User: How does a nanobody grip a surface that mixes greasy helical patches with polar side chains and an acidic loop bearing a tryptophan? The target is an MftR C-terminal domain-containing protein from Mycobacteriaceae.

Target sequence: MDSTFRFLGADAAELLDEFLGRRHPDLRERVRRSGTVPASDAELIMVALSEELTNNLDEDWEPAGYGRTVSAVMAAFNRTRIAEWP

Starting nanobody: QVQLAESGGGLVQAGGSLRLSCAASGRGYDIFLMGWFRQAPGKERDFVAGITWLSGIIYYADSVKGRFTITRDNYKNTLYLQMDSLKPEDTAVYYCKGIAMVLGGDELISVWGQGTLVTVSS

In silico complex, binder last:
Amino acid sequence: MDSTFRFLGADAAELLDEFLGRRHPDLRERVRRSGTVPASDAELIMVALSEELTNNLDEDWEPAGYGRTVSAVMAAFNRTRIAEWP
Amino acid sequence: QVQLAESGGGLVQAGGSLRLSCAASGRGYDIFLMGWFRQAPGKERDFVAGITWLSGIIYYADSVKGRFTITRDNYKNTLYLQMDSLKPEDTAVYYCKGIAMVLGGDELISVWGQGTLVTVSS
């Protein structure tokens, strides 16, 4: 079971997996093998997600279309980052 | 909670320069995107420049490319806008905007500063 991503909607979880496959294939493999996301890898994922968000904002910098999915993934991932920290 | 405070606005002659600052303060937030918008009297608010906070990727409106430079200091959580070769058309209230996330929260939030007036006289 994909515990890192189970709090995401199906589209958001698929998006994150697809992103990792395109942007960070070594990272995708690391996460799959370990079942966890260390803080340094979480930062890389958040950087990639924030860049994608920037390309999917409306003129007032509110998430639009695909950007709403990216925003939801960022929020869900942020909650996981907090839960993993001491 | 995160707060944004702009400074550096004022009156300047055409061809002159100003440097705006936007300090982010507060605890319990991660900032992901910051930038500048401006609103001239009687006009809609327009994007000016933005920067991704973690990676430093920079975006400019066409009207300011080559004249304005956005930078950030992640240590001070401060965004800057160097405005050179100013024109009367640049006269506006300049607003700092951030996209942030409350630690442990479940959505991104938008945060605006109070605005700082820039007047460029001919």
């Amino acid at each position: 079971m994909d515990s890192t991503f189970r709090f995401l909607g199906a589209d958001a979880a698929e998006l994150l997996d697809e992103f990792l496959g395109r942007r960070h294939p070594d990272l995708r493999e690391r996460v799959r093998r370990s079942g966890t996301v260390p803080a340094s890898d979480a930062e890389l994922i958040m950087v990639a997600l924030s860049e994608e968000l920037t390309n999917n904002l409306d003129e007032d910098w509110e998430p639009a279309g695909y950007g709403r999915t990216v925003s939801a993934v960022m929020a869900a991932f942020n909650r996981t980052r907090i839960a993993e920290w001491p | 909670q995160v707060q944004l405070a702009e400074s550096g606005g004022g009156l300047v002659q055409a061809g002159g320069s100003l440097r705006l600052s936007c300090a982010a303060s507060g605890r319990g937030y991660d900032i992901f995107l910051m930038g500048w918008f401006r609103q001239a009297p009687g006009k809609e608010r327009d994007f000016v420049a933005g920067i991704t906070w973690l990676s430093g990727i920079i975006y400019y409106a066409d009207s300011v490319k080559g004249r304005f430079t956005i930078t950030r200091d992640n240590y001070k959580n401060t965004l800057y806008l160097q405005m050179d070769s100013l024109k009367p058309e640049d006269t506006a209230v300049y607003y700092c905007k951030g996209i942030a996330m409350v630690l442990g929260g479940d959505e991104l939030i938008s945060v605006w500063g109070q605005g700082t007036l820039v007047t460029v006289s001919s």

Reply: It has to cover the nonpolar patches while finding partners for the polar groups it buries. All structures and outcomes here come from computation, not from experiment. Numbering runs sequentially along each chain, with no antibody scheme, and each mutant is compared with the parent, the best design so far.

User: In binder CDR3, Lys97 forms a salt bridge with target Glu62 and hydrogen-bonds to the Asp60 backbone. Both it and Ile99 lie against target Trp61. Does Lys97Tyr + Ile99His strengthen or weaken binding?

Reply: It is predicted to weaken it. Both new residues hydrogen-bond to the Trp61 backbone, and Tyr97 also to Glu62, but the salt bridge is gone. Neutral hydrogen bonds may be a poor substitute for positive charge beside this acidic loop.

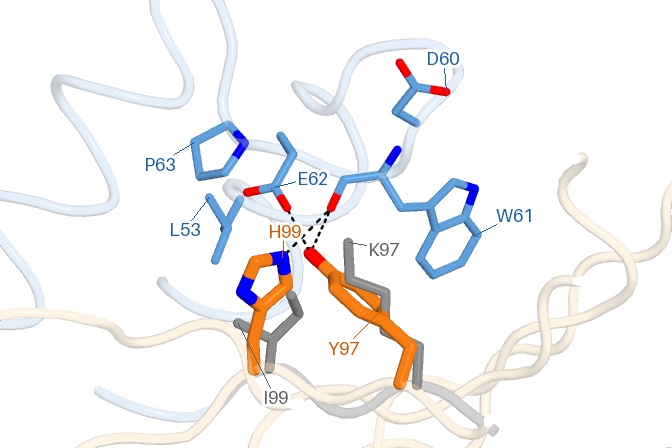
Lys97Tyr + Ile99His near target Asp60, Trp61 and Glu62, with old side chains gray, new ones orange and target residues blue. Throughout, dashed lines are the polar contacts of just the one model drawn; some don't hold up in repeat predictions, and the text doesn't count them.

User: Binder Ser55 in CDR2 hydrogen-bonds to target Glu51, and Leu108 in CDR3 touches target Leu53, Ser71 and Met74. Does Ser55Tyr + Lys97Tyr + Leu108Met bind more tightly than the parent?

Reply: No, predicted binding is weaker. The mutant finds no reliable placement, so contacts cannot explain the result, although losing the lysine's charge is again a suspect.

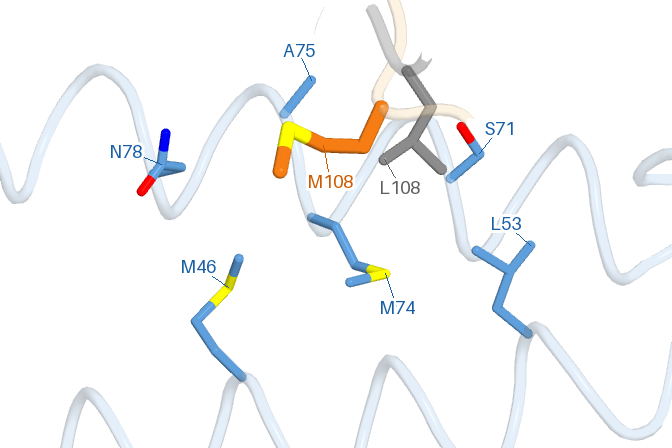
Leu108Met with target Leu53, Ser71 and Met74.

User: In CDR1, binder Phe32 touches target Met46, Ser50 and Met74, and Leu33 touches target Thr54 and Trp61. Ile57 in CDR2 rests on target Glu51. Tell me whether Phe32Ile + Leu33Val + Ile57Arg leaves binding better or worse.

Reply: Better, by prediction, and this becomes the parent. Ile32 keeps Ser50 and Met74, Val33 keeps Trp61, and Arg57 only grazes target Asn55. Binder Thr52 gains contact with target Ser50 and Glu51 and a hydrogen bond to Thr54. Smaller CDR1 side chains may let CDR2 settle against the helix, but no single mutation can be credited.

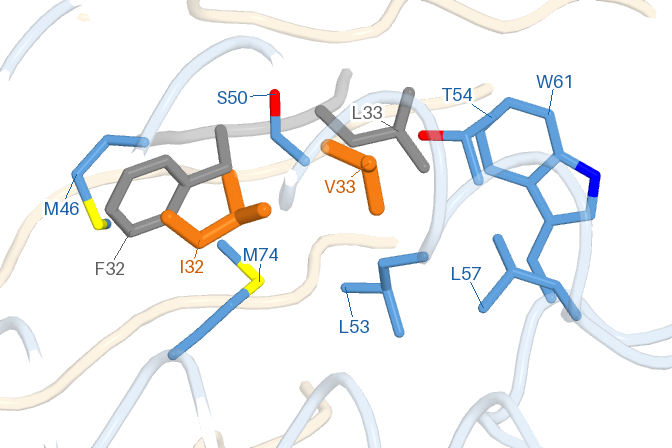
Phe32Ile + Leu33Val with target Met46, Ser50, Thr54, Trp61 and Met74.

User: In CDR3, binder Met101 now touches target Met46, Met74 and Asn78, while Gly105 skims target Arg79. Does Met101His + Gly105Leu improve binding?

Reply: Yes, predicted binding goes up, and both mutations carry forward. His101 lies against target Ala75, Asn78 and Arg79 and hydrogen-bonds to Asn78, as binder Asp30 now does too. Leu105 makes only slight contact. Histidine plausibly suits this spot because its ring can both pack and pair with an amide.

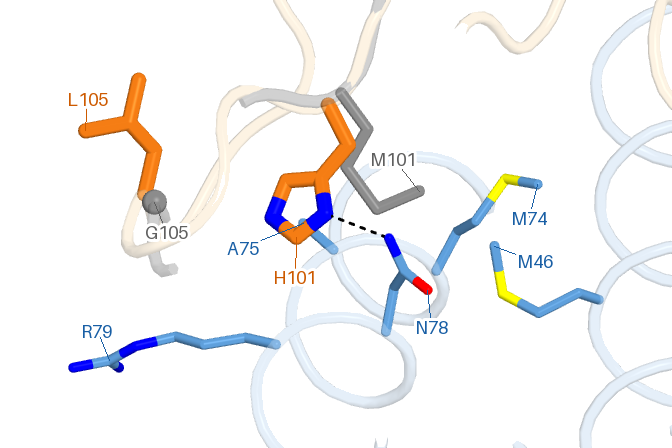
Met101His + Gly105Leu with target Met74, Ala75, Asn78 and Arg79.

User: Binder Asp30 has that bond to Asn78, Val33 touches target Trp61, and Leu108 covers target Ser71 and Ala75. Does Asp30Ser + Val33Ser + Leu108Val strengthen or weaken binding?

Reply: It is expected to weaken it. Ser33 gains a hydrogen bond to target Thr54 as binder Thr52 loses its own, and Val108 hydrogen-bonds to Ser71 through its backbone. Ser30 makes no lasting contact, so the lost bond to Asn78 may be part of the cost.

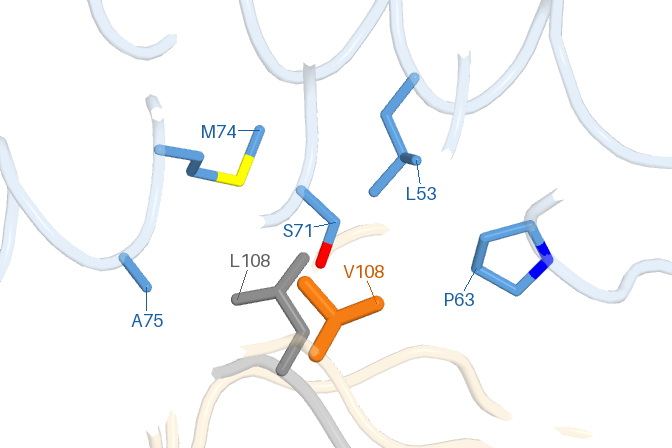
Leu108Val with target Leu53, Ser71 and Ala75.

User: In CDR2, binder Thr52 hydrogen-bonds to target Thr54, and binder Leu54 touches target Met46 and Val47. Does Thr52Leu + Leu54Val bind more tightly?

Reply: No, modelled binding is weaker. Leu52 lies on target Ser50, Glu51 and Thr54 but cannot hydrogen-bond with its side chain. Val54 keeps only Val47, and binder Ser55 loses its bond to Glu51. Covering polar groups without pairing them is probably costly.

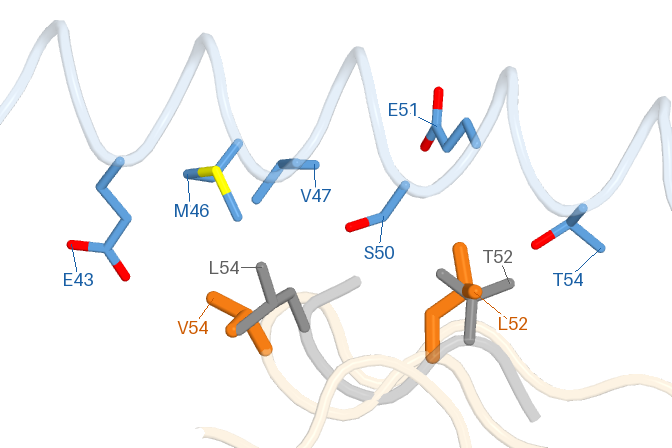
Thr52Leu + Leu54Val with target Met46, Val47, Ser50, Glu51 and Thr54.

User: Binder Ile99 now touches target Leu57 and Pro63, and Leu103 in CDR3 touches target Ile82. Is Ile99Leu + Leu103Phe better or worse?

Reply: Neither; predicted binding looks about equal, so the parent stays. Leu99 keeps Pro63 and Phe103 keeps Ile82. These nonpolar replacements seem to do much the same job.

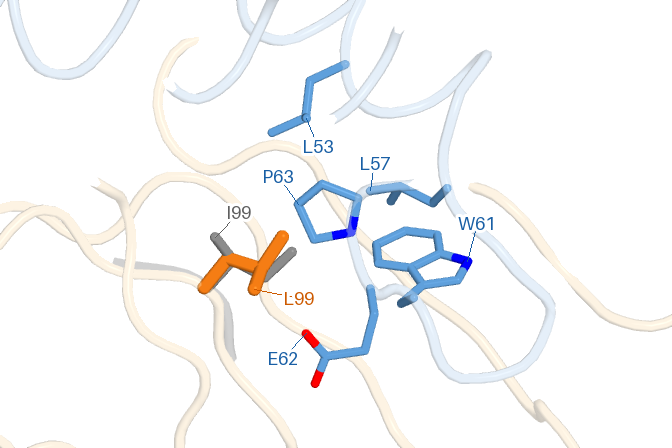
Ile99Leu with target Leu57, Trp61 and Pro63.

User: With binder Val33 against target Trp61 and His101 bonded to target Asn78, does Val33Ile + His101Leu improve binding?

Reply: No, it is predicted to bind worse. Ile33 adds contact with target Leu53 and Thr54, and Leu101 still touches Ala75 and Asn78. However, Asn78 loses its hydrogen bonds to both position 101 and binder Asp30, which the extra packing apparently fails to repay.

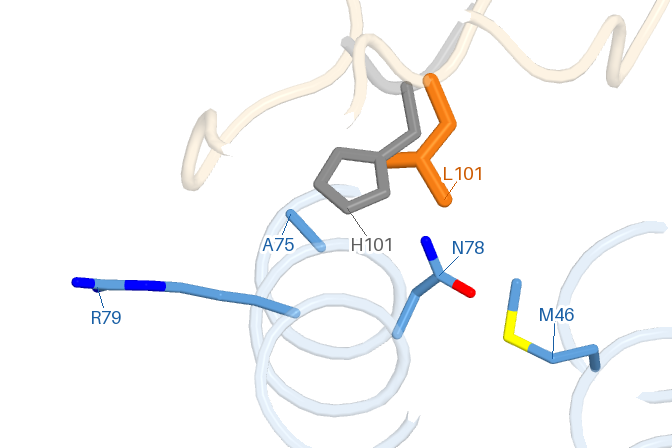
His101Leu with target Ala75, Asn78 and Arg79.

User: Binder Lys97 pairs with target Glu62 and bonds to the backbone of Asp60 and Trp61. In CDR3, the Gly104 backbone hydrogen-bonds to target Arg79. Does Lys97Arg + Gly104Ile strengthen or weaken binding?

Reply: The prediction is that it weakens it. Arg97 keeps the salt bridge but loses the bond to Trp61, and Ile104 has no stable target contact. Charge alone may not be enough at 97, or the loop may need glycine's flexibility.

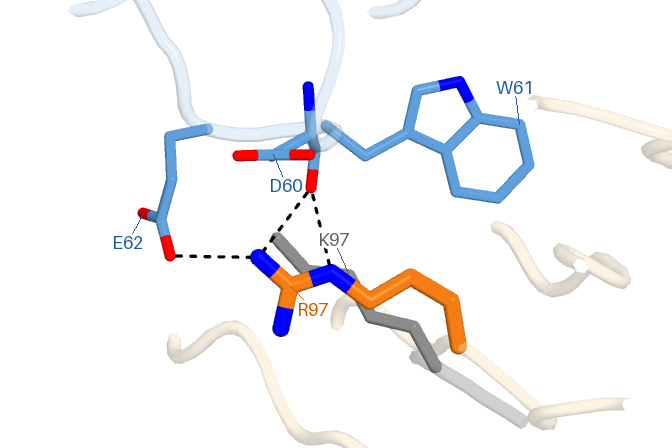
Lys97Arg with target Asp60, Trp61 and Glu62.

User: Binder Val33, His101 and Gly104 meet target Trp61, Asn78 and Arg79, respectively. Does Val33Leu + His101Phe + Gly104Tyr bind more tightly?

Reply: No, computed binding is far weaker. Leu33 adds target Thr54, and Phe101 touches target Met74, Ala75 and Asn78, but Tyr104 holds nothing steadily. The hydrogen bonds to Asn78 vanish, as does the salt bridge from binder Arg45 to target Asp60. These polar losses probably add up.

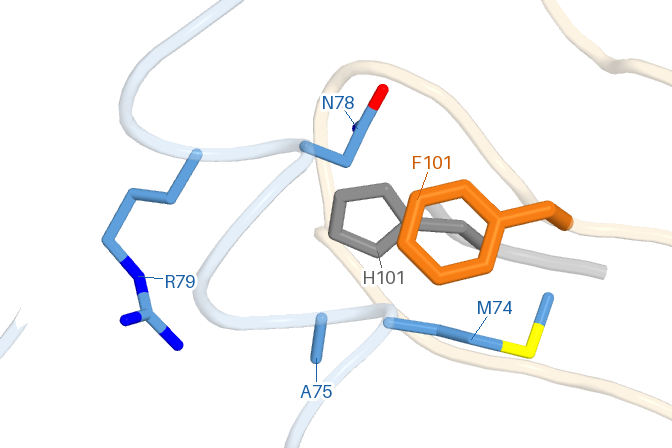
His101Phe with target Met74, Ala75, Asn78 and Arg79.

User: Binder Val33 touches target Trp61, Thr52 bonds to target Thr54, and Leu108 covers target Ser71 and Ala75. Is Val33Tyr + Thr52Leu + Leu108Gln better or worse?

Reply: Far worse, in the prediction. Tyr33 still touches Trp61, Leu52 again gives up the hydrogen bond, and Gln108 trades nonpolar packing for a bond to Ser71. Binder Lys97 also loses its bond to the Trp61 backbone, perhaps because the bulky tyrosine shifts the fit.

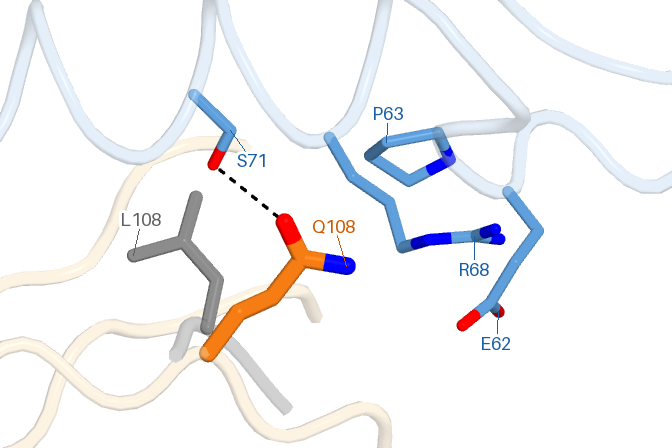
Leu108Gln near target Pro63, Arg68 and Ser71, with the old binder laid onto the new pose.

User: Binder Lys97 grips the target's acidic loop, and Gly104 bonds to target Arg79. Does Lys97Gln + Gly104Pro improve binding?

Reply: No, it is expected to bind far worse. Gln97 retains only the Trp61 backbone bond, and Pro104 makes no lasting contact. Removing the charge while stiffening CDR3 could hurt in both places.

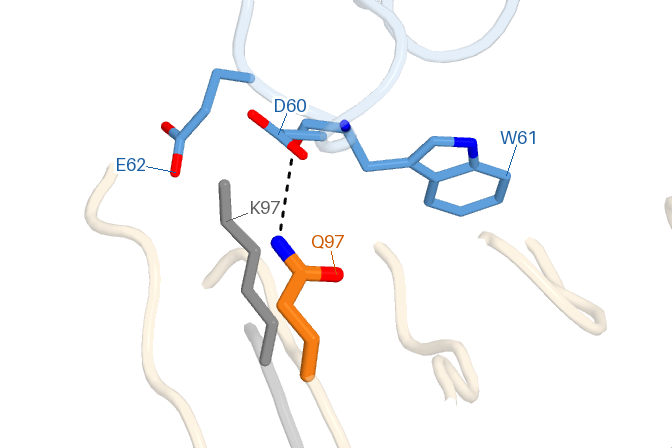
Lys97Gln with target Asp60, Trp61 and Glu62.

User: Binder Tyr59 in CDR2 rests on target Thr54 and Trp61, and Ile99 on target Leu57 and Pro63. Does Tyr59Asn + Ile99Trp strengthen or weaken binding?

Reply: It is predicted to weaken it greatly. No dependable binding arrangement emerges, so the cause is uncertain. Tryptophan may be too large for a space that accepts isoleucine or leucine.

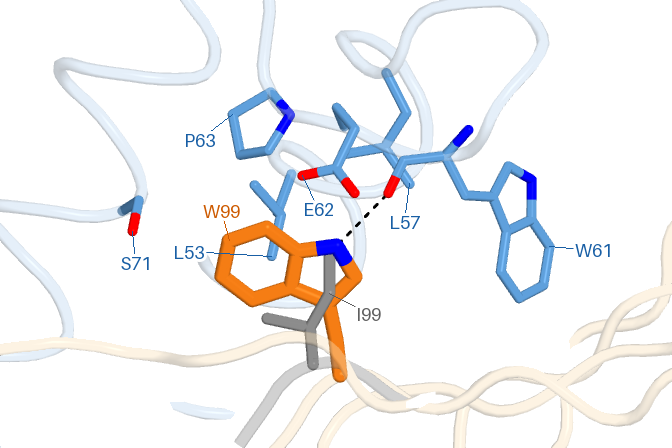
Ile99Trp with target Leu53, Leu57, Trp61 and Pro63.

User: Binder Thr52 touches target Ser50 and Glu51 and bonds to Thr54, which Tyr59 also touches. Does Thr52Asn + Tyr59Leu bind more tightly?

Reply: Yes, it is predicted to, and it becomes the parent. Asn52 hydrogen-bonds to Ser50, including its backbone, and to Glu51 and Thr54. Binder Arg57 gains a bond to target Asn55, while Leu59 only brushes Thr54 and Trp61. An amide that both donates and accepts likely suits this polar cluster, though the two mutations are not separated.

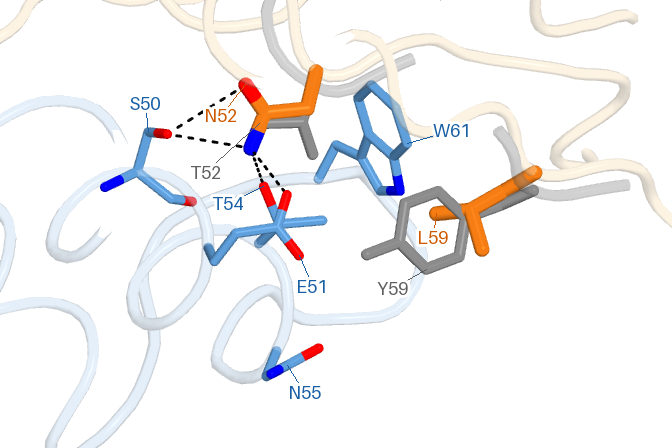
Thr52Asn + Tyr59Leu with target Ser50, Glu51, Thr54, Asn55 and Trp61.

User: Binder His101 still bonds to target Asn78, and Leu108 now covers target Ser71, Met74 and Ala75. Is His101Phe + Leu108Val better or worse?

Reply: Worse, as modelled. Phe101 reaches target Met46 and Met74, but Asn78 again loses its bonds to position 101 and binder Asp30. Val108 keeps only Ser71. Both the lost pairing and the shorter side chain may contribute.

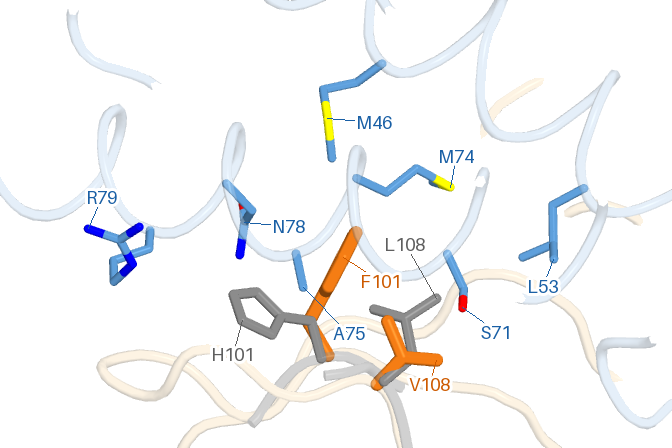
His101Phe + Leu108Val with target Met46, Ser71, Met74, Ala75 and Asn78.

User: Binder Ile58 in CDR2 and Val102 in CDR3 have no regular target contact, and Gly104 now just skims target Arg79. Does Ile58Thr + Val102Ile + Gly104Glu improve binding?

Reply: No, predicted binding drops. None of the new residues engages the target steadily, so Glu104 forms no salt bridge with Arg79. Binder Asn52 loses its bond to target Thr54. The contacts explain little, and loop shape may be involved.

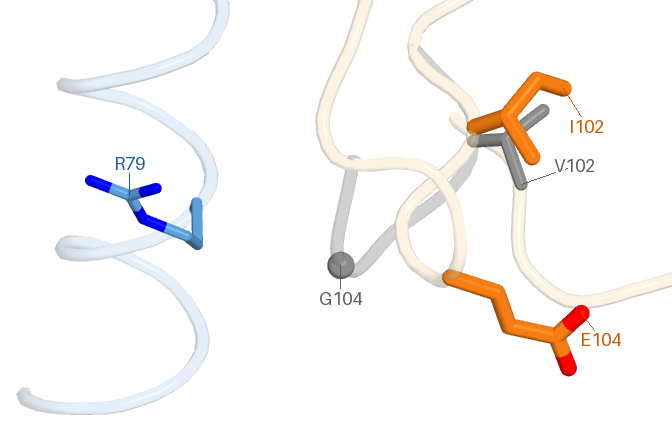
Gly104Glu + Val102Ile near target Arg79.

User: Binder Ile32 touches target Met74, and Asp106 in CDR3 grazes target Ala75 and Arg79. Does Ile32Arg + Asp106Ser strengthen or weaken binding?

Reply: It is predicted to weaken it sharply. Arg32 keeps Met74 and hydrogen-bonds to target Asn78, but binder Asp30 and His101 lose their bonds to that residue. Ser106 remains marginal. Arginine may displace better partners while bringing charge into a greasy patch.

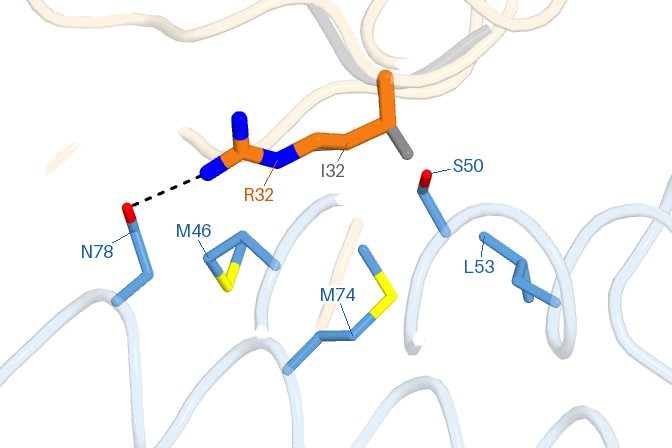
Ile32Arg with target Met46, Met74 and Asn78.

User: Which design comes out best, and what does this target want?

Reply: The best carries Phe32Ile + Leu33Val + Thr52Asn + Ile57Arg + Tyr59Leu + Met101His + Gly105Leu. Its interface is confidently modelled, and it is predicted to bind far better than the starting nanobody.

Final sequence: QVQLAESGGGLVQAGGSLRLSCAASGRGYDIIVMGWFRQAPGKERDFVAGINWLSGRILYADSVKGRFTITRDNYKNTLYLQMDSLKPEDTAVYYCKGIAHVLGLDELISVWGQGTLVTVSS

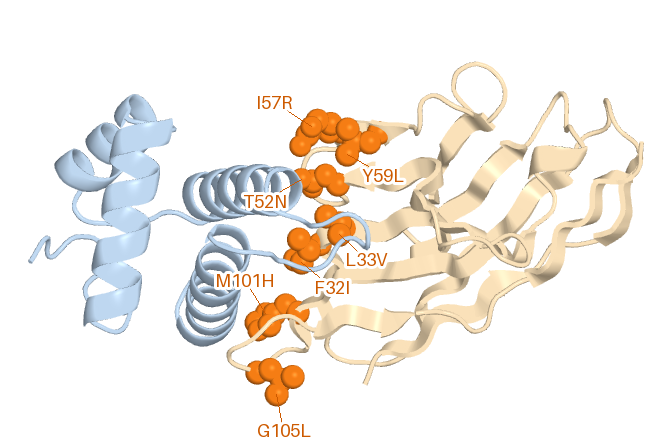
The whole final complex, with the target pale blue, the binder pale orange and side chains that differ from the start as orange spheres.

The predictions favor polar partners at three sites, though every mutant combines mutations, so individual preferences are inferred. The target's acidic loop suits binder Lys97, supported by Arg45 at Asp60 and Ser110 at Glu62. Target Ser50, Glu51 and Thr54 suit binder Asn52, with Ser55 and Arg57 also pairing with Glu51. Target Asn78 suits binder His101 and Asp30.

Between these, they favor nonpolar packing. Binder Val33 and framework Phe37 and Phe47 meet target Trp61. Binder Ile32 and Leu108 cover target Met74, Leu54 covers target Met46 and Val47, and Leu103 meets target Ile82. Binder position 99 takes isoleucine or leucine.

The predictions argue against replacing binder Lys97 or Gly104, shortening Leu108, adding bulk at 33 or 99, or putting charge at 32. They also disfavor purely nonpolar side chains at 52 and 101, where contact comes at the expense of hydrogen bonds.